Scientist: The target is a Pseudomonadota enzyme of the catechol 2,3-dioxygenase-like lactoylglutathione lyase family: MGTHAHDTNGAIAERLASPEEICTRKRDALTKKNCFLEGNEKMFSHVMIGTNDLEKAKAFYDNLLGTLGVPPGIVDRHRIFYRTKTGTFSVTKPIDGKPATFANGGTIGFAATSPEEANAWHASGIANGGTTCEEPPGIRGMGDLKLHCAYLRDPDGNKLCAVYRVPKA

The starting binder is a nanobody: QVQLVESGGGLVQAGGTLKLSCAASGSISGINMMAWYRQAPGKQRELVASIYGNGFKYYADSVKGRFTISKDNAENTLYLRMNSLKPEDTAVYYCKARVIEEGEPVGYWGQGTQVTVSS

The predicted pose of the binder on its target:
């Protein structure tokens, strides 16, 4: 789910010969990474969760996702969109007019680039109307995988996680 | 393009106080976060404190209660007031600014200022 600084790999050189790799110009060493990501299949286009108060949700998520470098959300009627190169996170008032609920057992995970970034994310959420949940921010082991996780519930009860994948030694 | 210049480092005895400054210049209108990082010899660079556009401040546990981050928006200068300094605070301190450029978060770093805390 989460991304690490080391998720990119060395397959780029083989793709430089492809006609559809127009953005692989030499000056594009920085943008070559971005073009490479745009040329690959992605798992998620977007995730949408519900809120009962769009203004409160925007204040919460602007601050929360701002710790991860995500720009402020774009409001479109009853929705807020947080667009990134790797996908879109969205919040909506439910279109059927019924109260929004959270999915029991559901969690939305956000990629963090360091343990400190995940901790800042967590502290920002608590300061802006979120509630901590699960165990405190820290390392979780999953076999050989070590993750630094921080958990929150947003003001509507949706469960969130910021995850940093600790590099192997 | 953002340029960051740190100042205020030096040698201080344990228990002492220092105030670091980081002057930001250039295309600064898109800055949405500023932070202090530090790197001790043989260690990885670590976040010390950050301040965000909404005024929210974050501190690493190792400095909480002793350090204060602040920003003068009129002067575009970031500060770190360091009280009760310990030898473990000895490091090169770096200023970072994160700017949204063409919808992308871009990080800029200063060259660093040395802080040495003697016992």
């Amino acid at each position: 789910m989460g991304t690490h600084a080391h998720d990119t790999n060395g397959a780029i050189a083989e793709r430089l010969a492809s006609p559809e790799e127009i953005c692989t110009r030499k000056r594009d060493a920085l943008t070559k990474k971005n073009c490479f990501l745009e040329g690959n299949e992605k798992m998620f286009s977007h995730v949408m969760i519900g809120t009962n108060d769009l203004e409160k949700a925007k204040a919460f998520y602007d601050n929360l996702l701002g710790t991860l470098g995500v720009p402020p959300g774009i409001v479109d009627r009853h929705r807020i969109f947080y667009r990134t190169k790797t996908g879109t996170f969205s919040v909506t008032k439910p279109i059927d007019g019924k109260p929004a609920t959270f999915a029991n057992g559901g969690t939305i995970g956000f990629a963090a680039t360091s343990p400190e970034e995940a901790n800042a994310w967590h502290a920002s959420g608590i300061a802006n109307g979120g509630t901590t949940c699960e165990e405190p921010p820290g390392i979780r082991g999953m076999g050989d995988l070590k993750l630094h996780c921080a958990y929150l519930r947003d003001p509507d009860g949706n469960k969130l996680c910021a995850v940093y994948r600790v590099p192997k030694a | 393009q953002v340029q960051l210049v740190e100042s205020g480092g030096g040698l201080v005895q344990a228990g002492g106080t220092l105030k670091l400054s980081c002057a930001a210049s250039g295309s600064i209108s898109g800055i949405n976060m500023m932070a202090w990082y530090r790197q001790a010899p043989g260690k990885q660079r670590e976040l010390v404190a950050s301040i965000y556009g909404n005024g929210f401040k974050y501190y690493a546990d190792s400095v909480k209660g002793r350090f204060t981050i602040s920003k003068d928006n009129a002067e575009n200068t970031l500060y770190l007031r360091m009280n009760s300094l310990k030898p473990e605070d000895t490091a090169v301190y770096y200023c970072k600014a994160r700017v949204i450029e063409e919808g992308e978060p871009v990080g800029y770093w200063g060259q660093g200022t040395q802080v040495t805390v003697s016992s």

Where do they meet?

Colleague: The binder's CDR2 lies against helical parts of the target around Asn63, Thr67 and Asn119 to Ala127, while framework Leu47 touches target Glu116. CDR3 reaches the target loops at Gly69 to Pro71 and Lys85. Numbering is sequential along each chain, with no antibody scheme. All structures and binding changes here are computed predictions, unconfirmed by measurement.

Scientist: What does the edit N32Q do in CDR1?

Colleague: It is expected to reduce affinity, so the starting design stays as the parent sequence, the best so far. Binder Asn32 has no consistent contact with the target, and with glutamine the complex cannot be modelled reliably. The contacts don't explain the decline.

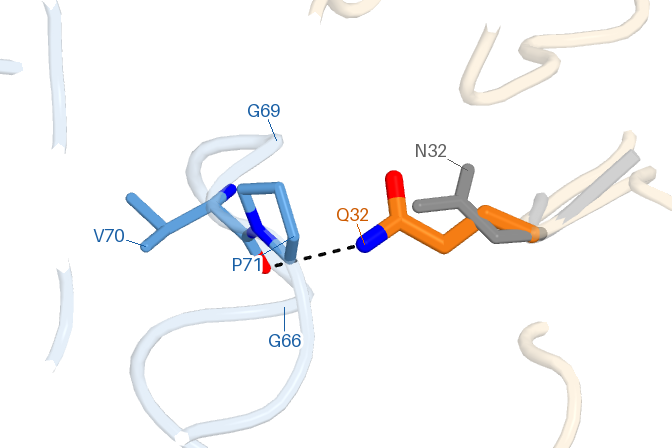
N32Q near target Gly66, Gly69, Val70 and Pro71, with the old side chain gray, the new one orange and target residues blue. Each close-up shows one of several predicted models, with close polar atoms joined by dashes; the text follows the consensus of the predictions, so the two can differ.

Scientist: And N54L, in CDR2?

Colleague: Predicted affinity rises sharply, and this candidate becomes the parent sequence. The asparagine touches and hydrogen-bonds to target Asn63. Leucine gives up that bond but lies against both Asp62 and Asn63, suggesting that covering more helix matters more here. Binder Asn32 also gains a hydrogen bond to the target's Gly69 backbone.

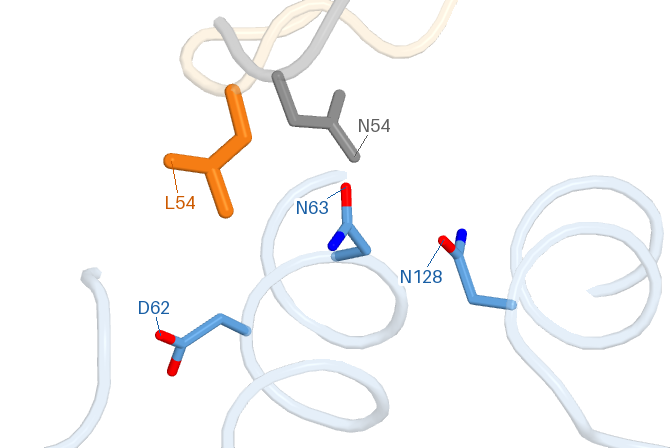
N54L beside target Asp62, Asn63 and Asn128.

Scientist: What about I100W in CDR3?

Colleague: It is predicted to strengthen binding and is carried forward. In the parent sequence, isoleucine only grazes target Gly69, whereas tryptophan spreads over Gly69, Val70, Pro71 and Thr84. Its broad ring probably suits this largely nonpolar patch.

The binder also resettles. Its Arg98 gains contact with target Gly69, and its Gly103 replaces Glu102 in hydrogen-bonding to target Lys85, while its Tyr52 leaves target Ala120.

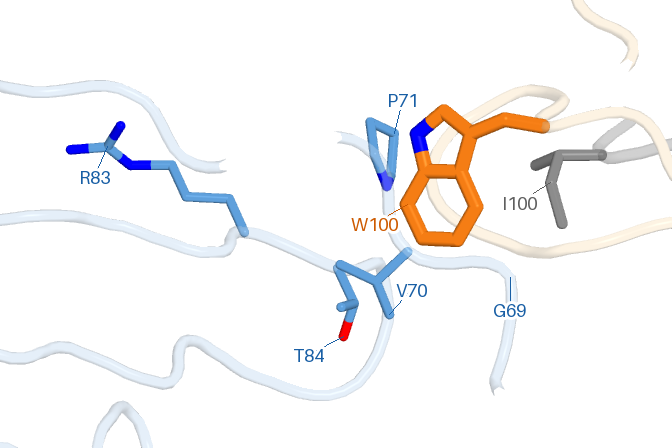
I100W with target Gly69, Val70, Pro71, Arg83 and Thr84.

Scientist: How does N32Q fare on this parent sequence?

Colleague: It scores below the parent sequence and is dropped. Asn32 now touches target Gly69 and bonds to its backbone, but glutamine meets Pro71 instead. The extra methylene may carry the amide past its partner. Binder Arg98 also loses its hydrogen bond to target Gly66 and its contact with Gly69.

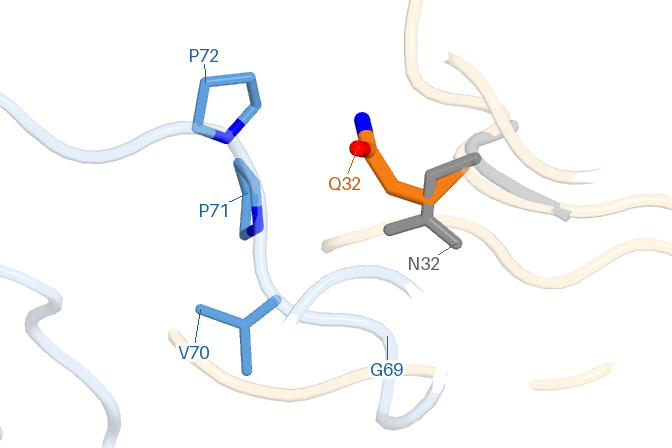
N32Q alongside the target's Gly69 to Pro72.

Scientist: What happens with F56Q in CDR2?

Colleague: The predicted effect is strongly negative, so Phe56 stays. Its ring rests on target Ala123, Ser124 and Ala127. With glutamine, the binder moves and hydrogen bonds form to target Asn63, Ser124 and Asn128. These apparently cannot make up for uncovering the alanines, perhaps because polar groups already bond well to water.

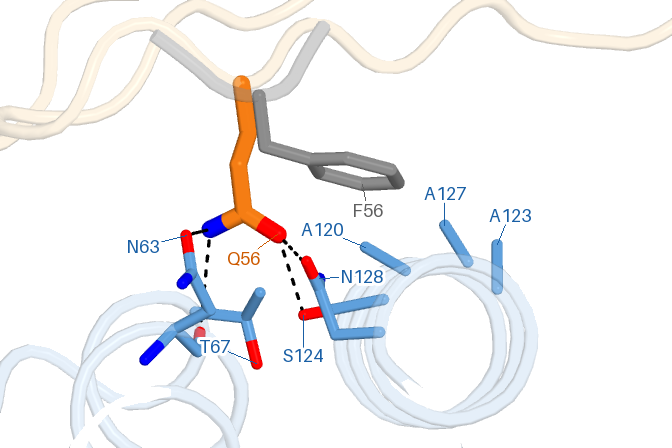
F56Q among target Asn63, Ala123, Ser124, Ala127 and Asn128.

Scientist: And W100V?

Colleague: Predicted affinity falls steeply, and tryptophan is retained. Valine holds no lasting contact with the target patch from Gly69 to Pro71 or with Thr84, presumably because it is too short. As the binder repositions, its Phe56 leaves target Ala127, its Arg98 leaves Gly69, and its Gly103 loses the backbone bond to Lys85.

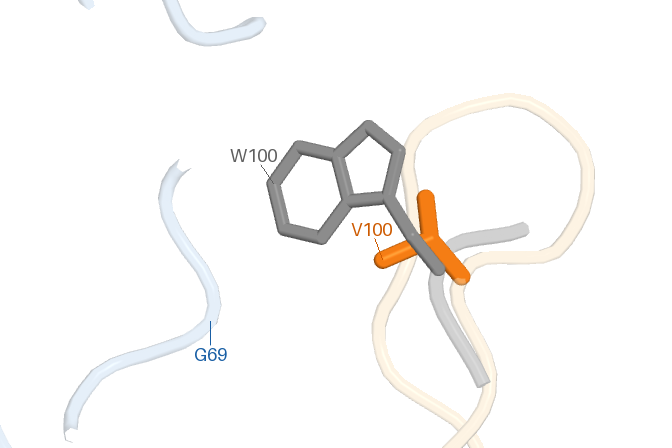
W100V near target Gly69, with the old binder superimposed on the new pose.

Scientist: What does R98K do in CDR3?

Colleague: It is expected to enhance affinity, giving a new parent sequence. Arginine bonds to the backbone of target Gly66 and Thr67, touches Gly69 and, by this stage, forms a salt bridge with Glu117. Lysine keeps only the salt bridge, while the binder adjusts and its Pro105 meets target Gly69. The smaller cation may let the loop sit better, though the contacts alone don't establish why it helps.

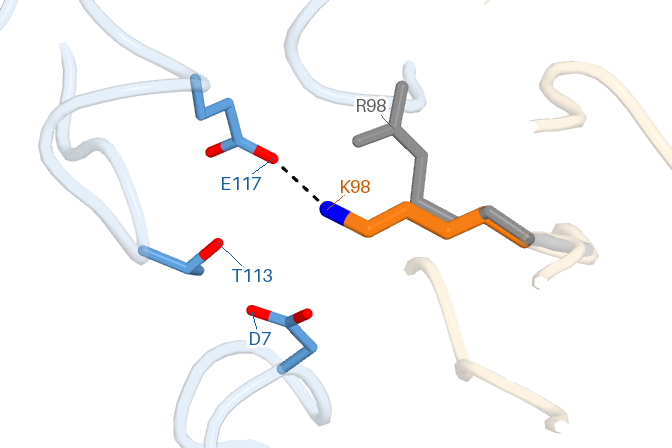
R98K with target Asp7, Thr113 and Glu117, the old binder overlaid on the new pose.

Scientist: With Lys98 in place, what comes of W100V?

Colleague: It scores far below the parent sequence and is discarded. Valine again fails to replace any of tryptophan's contacts. In the altered pose, binder Tyr52 gains target Ala120, but binder Asn32 and Gly103 lose their holds on target Gly69 and Lys85. The large ring seems to steady its neighbours as well as cover the target.

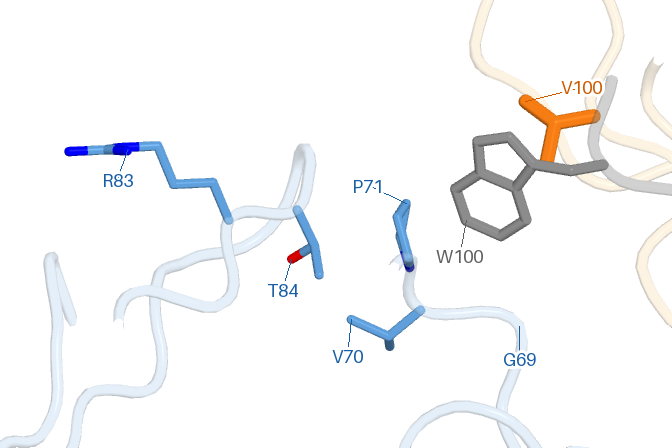
W100V with target Gly69, Val70, Pro71, Arg83 and Thr84.

Scientist: How about Y52T in CDR2?

Colleague: It is predicted to weaken binding considerably, so Tyr52 remains. Tyrosine leans on target Thr67, and threonine touches both Gly66 and Thr67. Binder Asn32 also picks up target Pro71, and binder Lys98 bonds to Thr113. Those gains don't explain the outcome; possibly the ring fills space that a small side chain cannot.

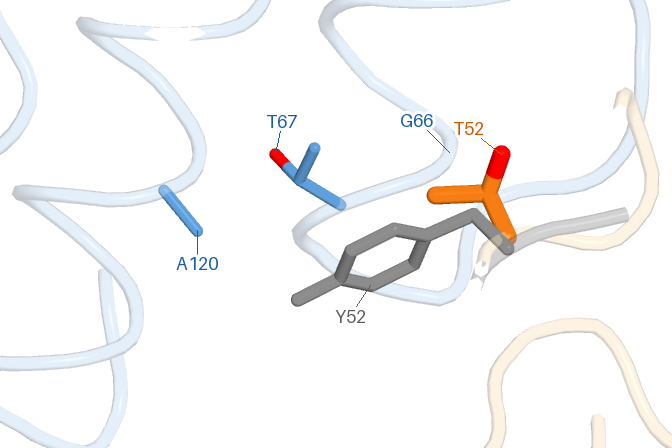
Y52T near target Gly66, Thr67 and Ala120.

Scientist: And P105L, in CDR3?

Colleague: Expected affinity falls a long way, and proline is kept. Both residues touch target Gly69, but the surroundings change. Binder Asn32 switches its hydrogen bond from target Gly69 to Gly66, Trp100 leaves target Thr84, and Gly103 loses its bond to target Lys85. Proline restricts the backbone, so it may hold CDR3 in a shape that supports these contacts.

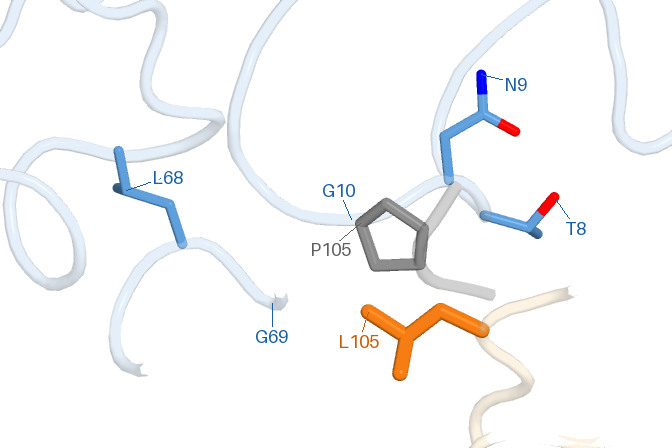
P105L with target Thr8, Asn9, Gly10, Leu68 and Gly69.

Scientist: What does F56L give?

Colleague: A large predicted fall in affinity, so the parent sequence stands. The binder sits differently, and leucine keeps only target Ser124, losing phenylalanine's contacts with Ala123 and Ala127. Being hydrophobic seems insufficient here: spanning this helical face probably takes a flat ring.

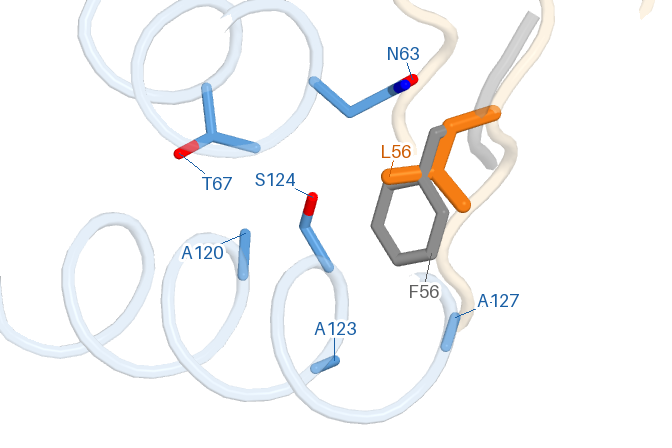
F56L opposite target Ala123, Ser124 and Ala127.

Scientist: What about E104R in CDR3?

Colleague: Its predicted effect is heavily negative, and it is not adopted. Binder Glu104 lies against target Lys85 and forms a salt bridge with it. Arginine still touches that lysine but puts two positive charges together, most likely turning attraction into repulsion.

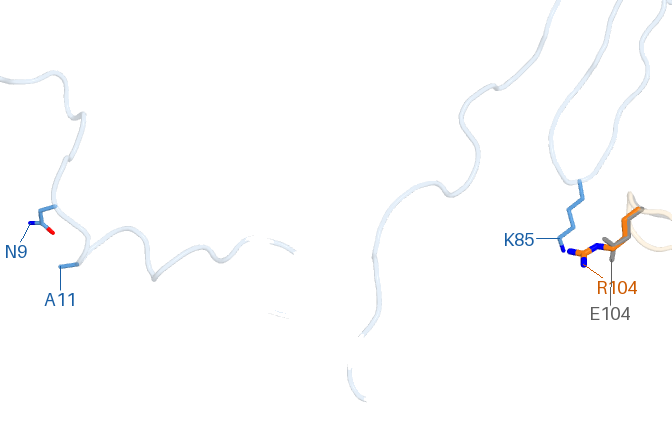
E104R beside target Lys85, Asn9 and Ala11.

Scientist: How does Y52I compare?

Colleague: This candidate scores well below the parent sequence and is set aside. Isoleucine adds target Asn63 and Gly66 to tyrosine's Thr67 contact as the binder moves. Binder Asn32 reaches target Pro71, and binder Lys98 reaches Gly69 and Thr113. As with threonine, touching more residues doesn't help, and a branched hydrocarbon seems a poor substitute for the ring.

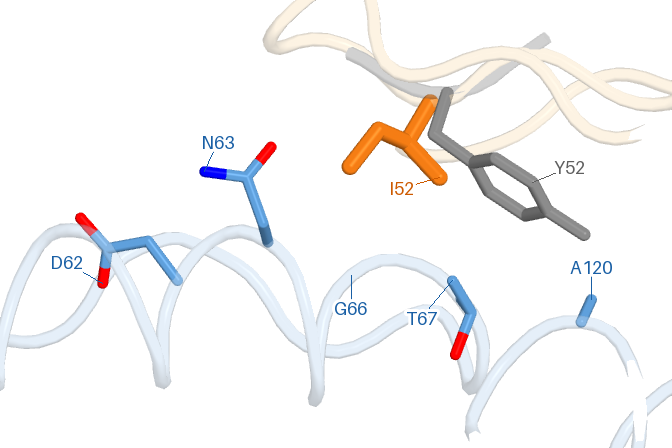
Y52I with target Asp62, Asn63, Gly66, Thr67 and Ala120.

Scientist: And N32L?

Colleague: It is expected to reduce affinity, so Asn32 stays. Leucine touches target Gly69 and Pro71, but its side chain cannot make asparagine's hydrogen bond to the Gly69 backbone. Glutamine also loses that bond, which suggests the position needs both a polar group and the appropriate reach.

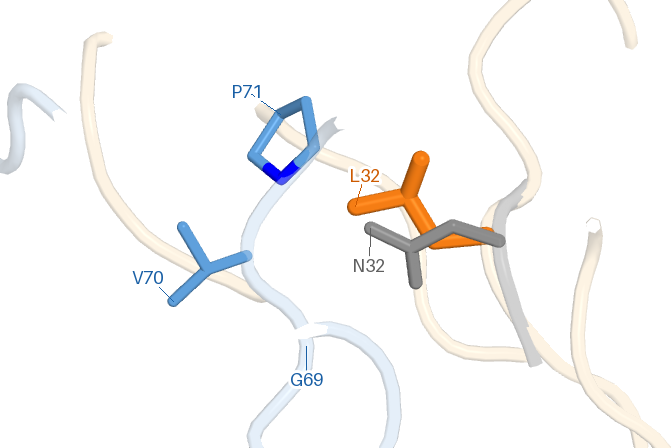
N32L next to target Gly69, Val70 and Pro71.

Scientist: What is the outcome for Y52Q?

Colleague: Predicted binding weakens greatly, leaving the parent sequence unchanged. Glutamine gives up target Thr67, touches Gly66 and bonds to Asn63, including its backbone. The binder shifts, again bringing its Asn32 to target Pro71 and its Lys98 to Thr113. Threonine and isoleucine share those last changes, hinting that tyrosine's bulk sets how the binder sits.

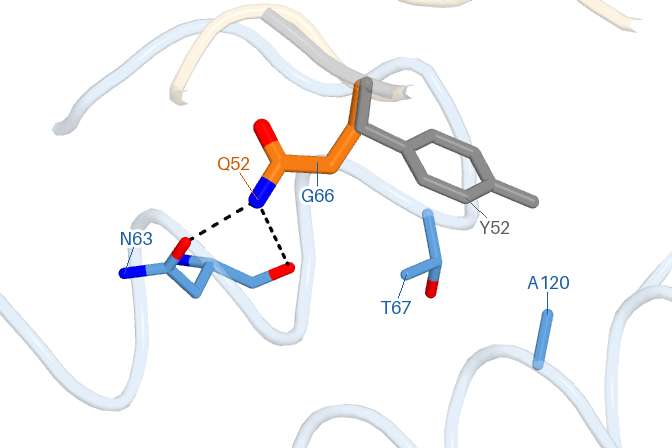
Y52Q among target Asn63, Gly66, Thr67 and Ala120.

Scientist: What does L54V do?

Colleague: Predicted affinity falls, and leucine is retained. Valine keeps target Asn63 but no longer reaches Asp62. The original asparagine also lacks that contact, so leucine's advantage probably lies in being long and bulky enough to cover both.

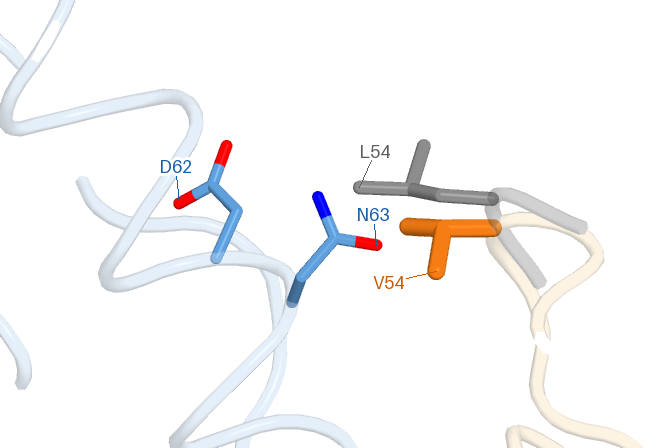
L54V beside target Asp62 and Asn63.

Scientist: And F56Y?

Colleague: It is predicted to weaken binding substantially and is not kept. Tyrosine still touches target Ala123 and Ser124 and hydrogen-bonds to their backbone, but the binder is displaced and the Ala127 contact disappears. The hydroxyl may force the ring out of its preferred position. Glutamine and leucine lose Ala127 too.

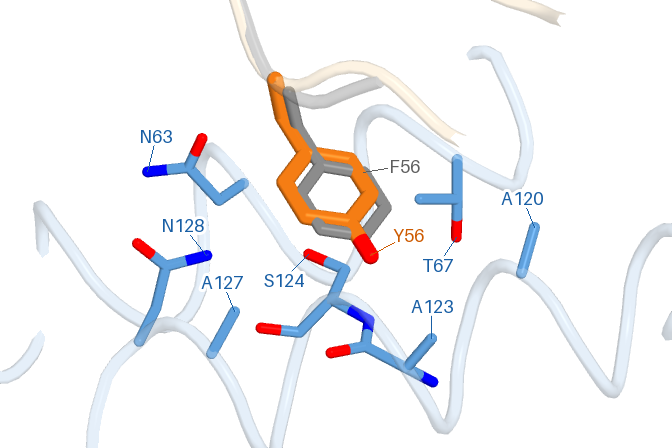
F56Y opposite target Ala123, Ser124, Ala127 and Asn128.

Scientist: What about Y58D in CDR2?

Colleague: It scores far below the parent sequence, so Tyr58 stays. Tyrosine covers target Asn119, Ala120 and Ala123. With aspartate there is no dependable model of the complex, so its contacts are unknown. A short, charged side chain would plausibly be a poor match for those alanines.

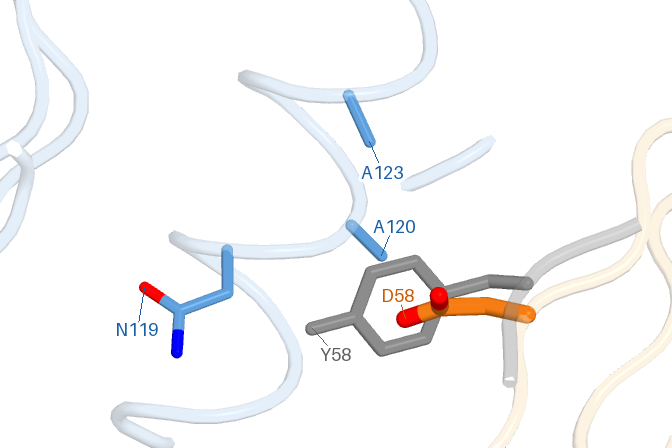
Y58D near target Asn119, Ala120 and Ala123.

Scientist: Which candidate is best overall?

Colleague: The one carrying N54L+I100W+R98K, which scores far above the starting design and has a confidently predicted interface: QVQLVESGGGLVQAGGTLKLSCAASGSISGINMMAWYRQAPGKQRELVASIYGLGFKYYADSVKGRFTISKDNAENTLYLRMNSLKPEDTAVYYCKAKVWEEGEPVGYWGQGTQVTVSS

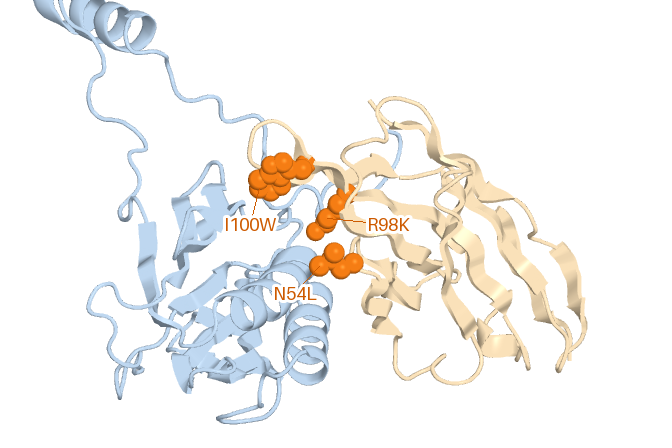
The final complex, with the target pale blue, the binder pale orange and side chains that differ from the start as orange spheres.

Scientist: So what does this target want from a binder?

Colleague: The predictions favor broad side chains covering its helices and loops. In the binder's CDR2, that means Tyr52 on target Thr67, Leu54 across Asp62 and Asn63, Phe56 over Ala123, Ser124 and Ala127, and Tyr58 over Asn119, Ala120 and Ala123. In CDR3, they favor Trp100 on the target's Gly69 to Pro71 and Thr84, with Pro105 probably maintaining the loop's shape.

Well-placed polar contacts complete the modelled interface: binder Asn32 to the target's Gly69 backbone, Lys98 to target Glu117, and both the Gly103 backbone and Glu104 to target Lys85.

The predictions argue against shrinking the aromatic residues, shortening binder Leu54, lengthening Asn32 or making it nonpolar, replacing Pro105 with leucine, adding a hydroxyl to Phe56, or facing target Lys85 with a positive charge. Above all, they disfavor trading a well-seated ring for extra hydrogen bonds.